# Ranking interface swaps in an Fv against a Micromonospora DUF4352 protein

The starting design is an antibody Fv that sits mostly on the loops of a DUF4352 domain-containing protein from Micromonospora, using both its heavy chain (HC) and light chain (LC). Nothing here is measured in a lab: structures and effects are all computed.

Target: MLAVGKTFTLRTNTMTTTVLRYTQPIGEEPPDGATFGGLEVRTCNLATASEPRQVNVAPWSLEWSDGKTNNNKWSNVVAAEYPFNYKTLKPGRCVKGWIVFTVPVKGKPFVAVYEGEGNRGQPAEWKLS

Starting Fv: VH: QVQLQESGPGLVKPSETLSLTCTVSGFSIKYYELHWVRQAPGKGLEWLGVIAGSGKQAYNTPFTSRLTISVDTSKNQFSLKLSSVTAADTAVYYCARDDDQAFDHWGQGTLVTVSS VL: EIVLTQSPDFQSVTPKEKVTITCRASQSVMKFLHWYQQKPDQSPKLLIKHISTLESGIPSRFSGSGSGTDFTLTINSLEAEDAATYYCQQSVTQPLTFGQGTKLEIK

Numbering is sequential along each chain, and binder residues are marked HC or LC. CDR-H1 lies by target Asp32, CDR-H2 covers target Trp74 and Asn76, and CDR-H3 hydrogen-bonds to target Asn71. CDR-L1 rests on target Ala58 and Pro59, while CDR-L3 runs along target Phe84, Asn85 and Tyr86.

Each mutant is built on the best design so far, the parent, and compared with it.

## CDR-H2 and the two CDR1 loops

With lysine in place of HC Ser54, the binder is predicted to outperform the parent by a wide margin. The serine lies against target Trp74, whereas the lysine reaches target Glu29. A long, positive side chain plausibly suits that acidic loop, though no salt bridge appears in this model. Elsewhere, LC Gln94 gains contacts with target Asn85, and LC contacts with target Pro59 and Arg120 drop out. This mutant becomes the parent.

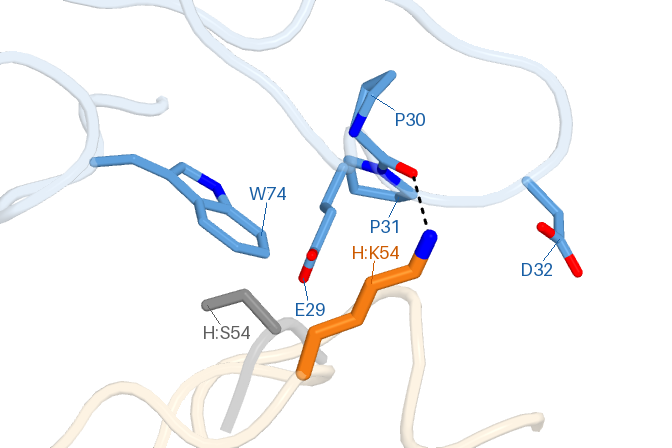
Lysine (orange) in place of HC Ser54 (gray), with target Glu29, Pro30, Pro31, Asp32 and Trp74 (blue). In every panel, a dashed line is a polar contact in that particular model; only those that persist from model to model count as bonds in the text.

The model estimates that tyrosine in place of LC Phe32 diminishes binding. Both rings sit on target Ala58, and tyrosine adds a hydrogen bond to its backbone. That bond may not repay the cost of stripping water from the hydroxyl. Phenylalanine stays.

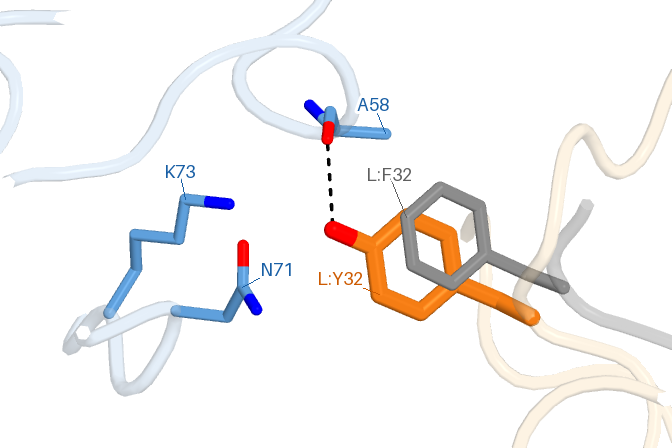
Tyrosine in place of LC Phe32, with target Ala58, Asn71 and Lys73.

In CDR-H1, alanine in place of HC Glu33 leaves predicted binding about as it is. In this parent the glutamate only grazes target Lys73, and alanine only grazes target Trp74, so little seems to be at stake. Small shifts elsewhere, including a hydrogen bond from HC Asp99 to target Asn72, bring no net benefit. The swap is not kept.

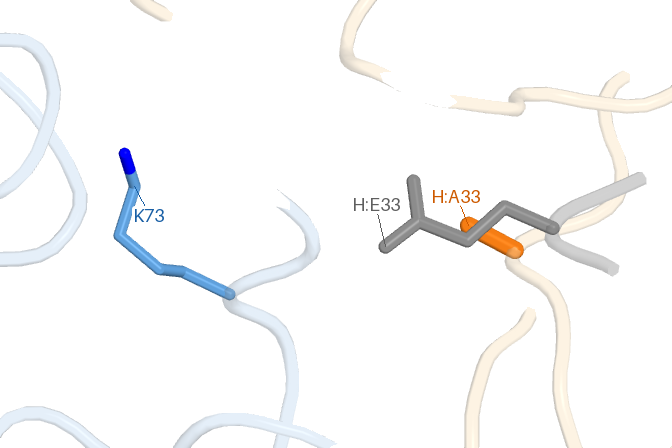
Alanine in place of HC Glu33, with target Lys73.

## The CDR3 loops and CDR-L1

Modelling methionine in place of LC Val92 suggests much poorer binding. Valine nestles against target Tyr86 while its backbone hydrogen-bonds to target Asn56. The mutant cannot be placed reliably on the target, so its contacts are unknown. Probably a compact, branched side chain fits here better than a long, flexible one, and valine remains.

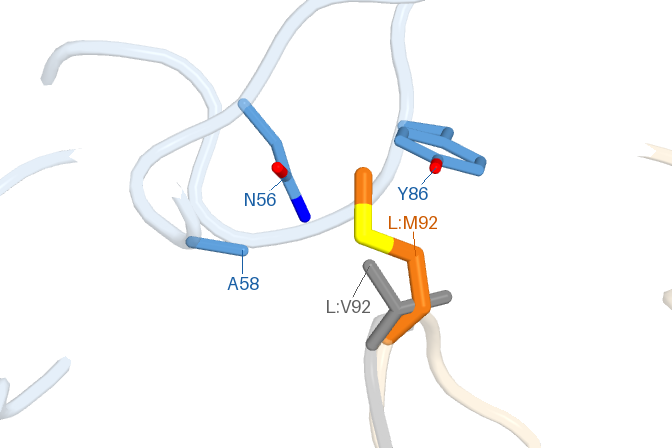
Methionine in place of LC Val92, laid onto the parent's pose, with target Asn56, Ala58 and Tyr86.

Arginine in place of HC Asp100 renders the binder neither stronger nor weaker in the prediction. Aspartate just brushes target Asn71, and arginine finds no lasting partner. Tolerance of a charge reversal suggests that this side chain contributes little, and the parent is unchanged.

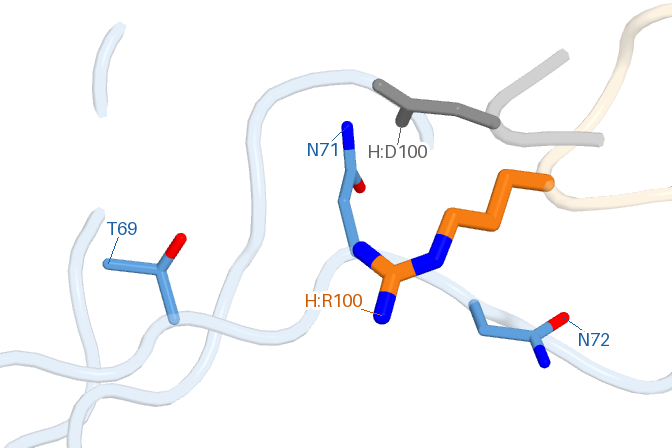
Arginine in place of HC Asp100, with target Thr69, Asn71 and Asn72.

With methionine in place of LC Val29, the binder is expected to fall far short of the parent. Valine makes no consistent target contact and the mutant has no dependable pose, so contacts do not explain the drop. This position commonly points inward to support CDR-L1, and a longer side chain might distort the loop. Valine is retained.

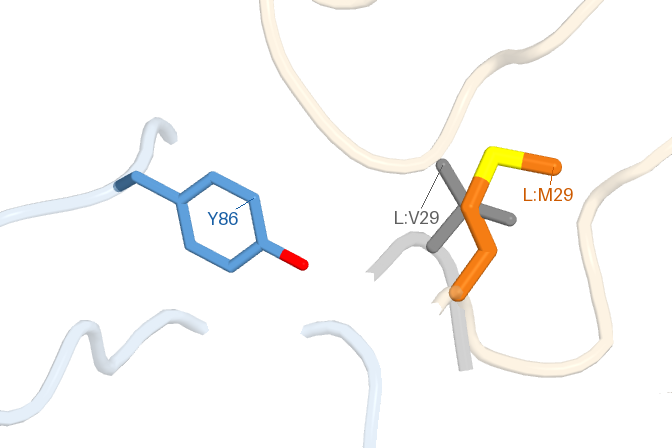
Methionine in place of LC Val29, with target Tyr86.

By the model's estimate, glutamate in place of LC Lys31 sharply reduces binding. The lysine has no steady partner in this parent, and the mutant's placement is uncertain, so again contacts give no answer. Repulsion is one possibility, since target Glu115 and Glu117 lie near this loop. Lysine stays.

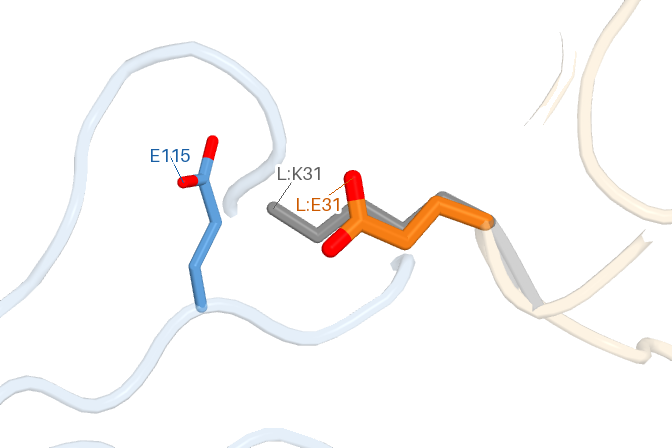
Glutamate in place of LC Lys31, laid onto the parent's pose, with target Glu115.

In CDR-L3, glycine in place of LC Thr93 greatly weakens predicted binding. Threonine hydrogen-bonds to target Asn85 and to the backbone of target Tyr86, and also presses against that tyrosine. No trustworthy pose emerges for the mutant. Glycine has no side chain to do those jobs and may loosen the loop as well, so the swap is dropped.

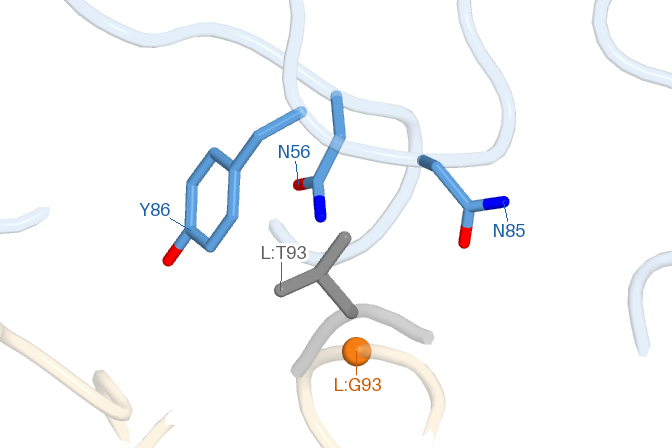
Glycine in place of LC Thr93, with target Asn56, Asn85 and Tyr86.

## The heavy-chain face

Evaluating tyrosine in place of HC Lys56 points to far poorer computed binding. Lysine lies along target Asn76 and hydrogen-bonds to its backbone, while the mutant settles into no convincing arrangement. A rigid, neutral ring may be a poor substitute for lysine's flexible reach and charge. The parent keeps its lysine.

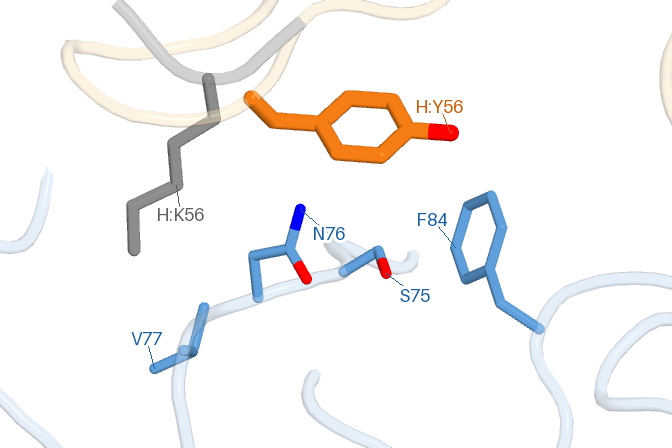
Tyrosine in place of HC Lys56, with target Ser75, Asn76, Val77 and Phe84.

Tryptophan in place of HC Tyr31 makes the Fv a stronger predicted binder. Tyrosine touches target Pro31 and Asp32. Tryptophan spreads across target Glu28, Glu29, Pro30, Pro31 and Phe36, and its backbone hydrogen-bonds to target Lys73. Prolines and phenylalanine offer good surfaces for a broad aromatic ring, which likely helps.

HC Lys30 and HC Lys54 also gain salt bridges to target Glu28, and the HC Lys54 backbone bonds to target Asn76. Across the interface, LC Met30 leaves target Tyr86 and LC Ser67 loses its hydrogen bond to target Arg120. This mutant is the new parent.

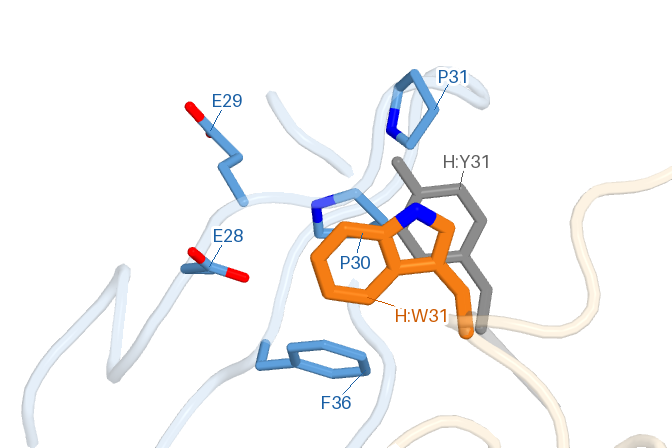
Tryptophan in place of HC Tyr31, the earlier binder laid onto the mutant's pose, with target Glu28 through Pro31 and Phe36.

With asparagine in place of HC Gln101, the binder beats the parent in the prediction. Glutamine hydrogen-bonds to both the backbone and side chain of target Asn72. Asparagine keeps only the backbone bond, while LC Ser67 regains target Arg120. The local contacts alone do not explain the gain, but the shorter amide may let the whole Fv seat better. The swap is carried forward.

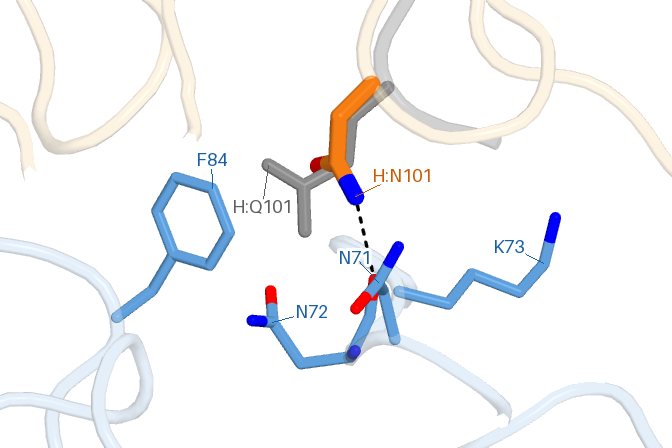
Asparagine in place of HC Gln101, with target Asn71, Asn72, Lys73 and Phe84.

## Around target Tyr86 and Trp74

The model estimates that tyrosine in place of LC Met30 leaves binding essentially unchanged. Both residues cover target Ala58 and Pro59. Tyrosine also reaches target Tyr86 and Gly116, and LC Ile2 now meets that Tyr86 too. The added contact brings no evident advantage, so methionine stays.

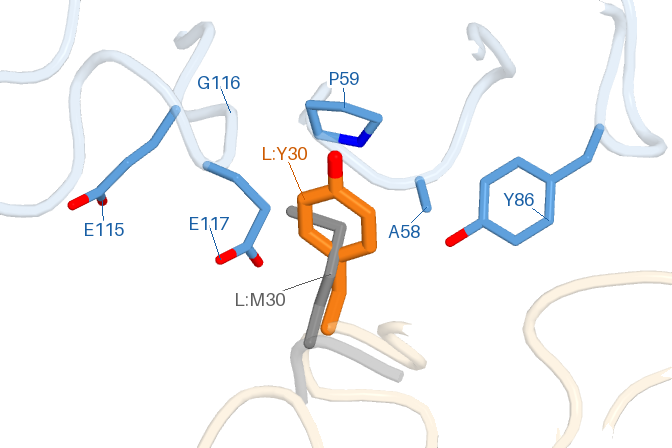
Tyrosine in place of LC Met30, with target Ala58, Pro59, Tyr86 and Glu115 through Glu117.

Back in CDR-L3, leucine in place of LC Gln94 weakens modelled binding. Leucine preserves the packing against target Trp74, Phe84 and Asn85, along with the backbone hydrogen bond, but cannot make glutamine's side-chain bond to that Asn85. LC Ser28 and LC Val92 also lose contacts with target Tyr86. The polar tip appears to matter even among aromatic neighbours, and glutamine is kept.

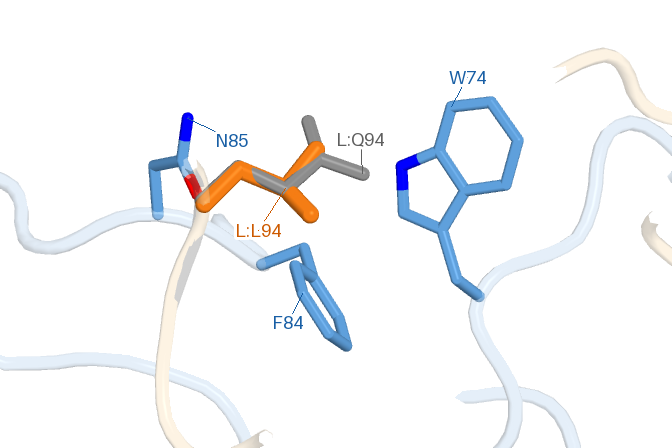
Leucine in place of LC Gln94, with target Trp74, Phe84 and Asn85.

Modelling tyrosine in place of HC Ile51 suggests much weaker binding. Isoleucine hardly reaches target Trp74, and tyrosine makes no stable target contact. Although LC Met30 regains target Tyr86, HC Trp31 loses its bond to target Lys73. HC Glu33 also loses the salt bridge to target Lys73 and the packing against target Trp74 that it has in this parent. The bulky ring probably disturbs the neighbouring loops, and the swap is left out.

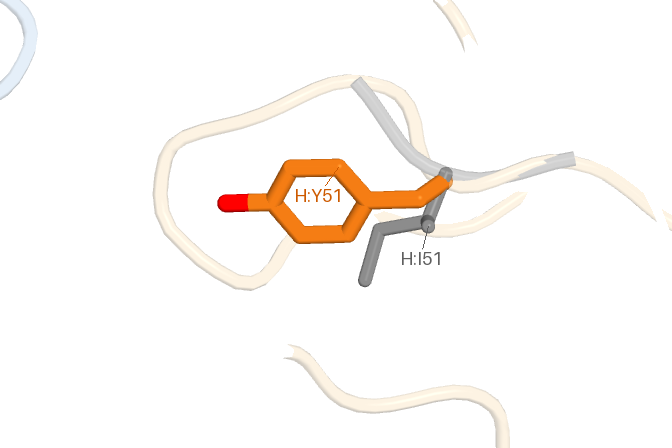
Tyrosine in place of HC Ile51, the parent laid onto the mutant's pose, with no target residue near enough to draw.

## What the target wants

The best design overall has lysine in place of HC Ser54, tryptophan in place of HC Tyr31 and asparagine in place of HC Gln101. Its predicted binding is far better than the start's, and its interface is modelled with confidence.

Final Fv: VH: QVQLQESGPGLVKPSETLSLTCTVSGFSIKWYELHWVRQAPGKGLEWLGVIAGKGKQAYNTPFTSRLTISVDTSKNQFSLKLSSVTAADTAVYYCARDDDNAFDHWGQGTLVTVSS VL: EIVLTQSPDFQSVTPKEKVTITCRASQSVMKFLHWYQQKPDQSPKLLIKHISTLESGIPSRFSGSGSGTDFTLTINSLEAEDAATYYCQQSVTQPLTFGQGTKLEIK

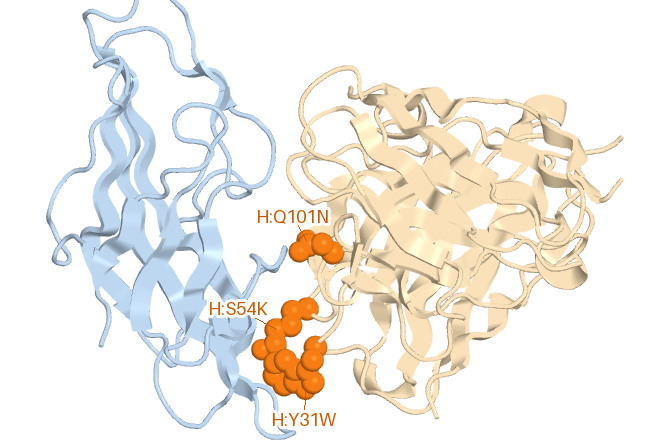
The final complex, with the target pale blue, the binder pale orange and the side chains that differ from the start as orange spheres.

On the heavy chain, the predictions favor a broad aromatic at HC 31 over target Pro30, Pro31 and Phe36. They favor lysines at HC 54 and HC 56, which pair with target Glu28 and Glu81 respectively in the final model, and a short amide at HC 101 against the backbone of target Asn72.

On the light chain, they favor compact valine at LC 92 and hydrogen-bonding threonine and glutamine at LC 93 and LC 94, facing target Asn85 and Tyr86. Phenylalanine is preferred to tyrosine at LC 32. LC 30, HC 100 and HC 33 tolerate the swaps tried, although the HC Glu33 swap predates its salt bridge to target Lys73.

The predictions argue against a negative charge at LC 31, against removing the polar groups at LC 93 and LC 94, and against extra bulk at LC 29 or HC 51, positions that seem to shape the loops while scarcely meeting the target.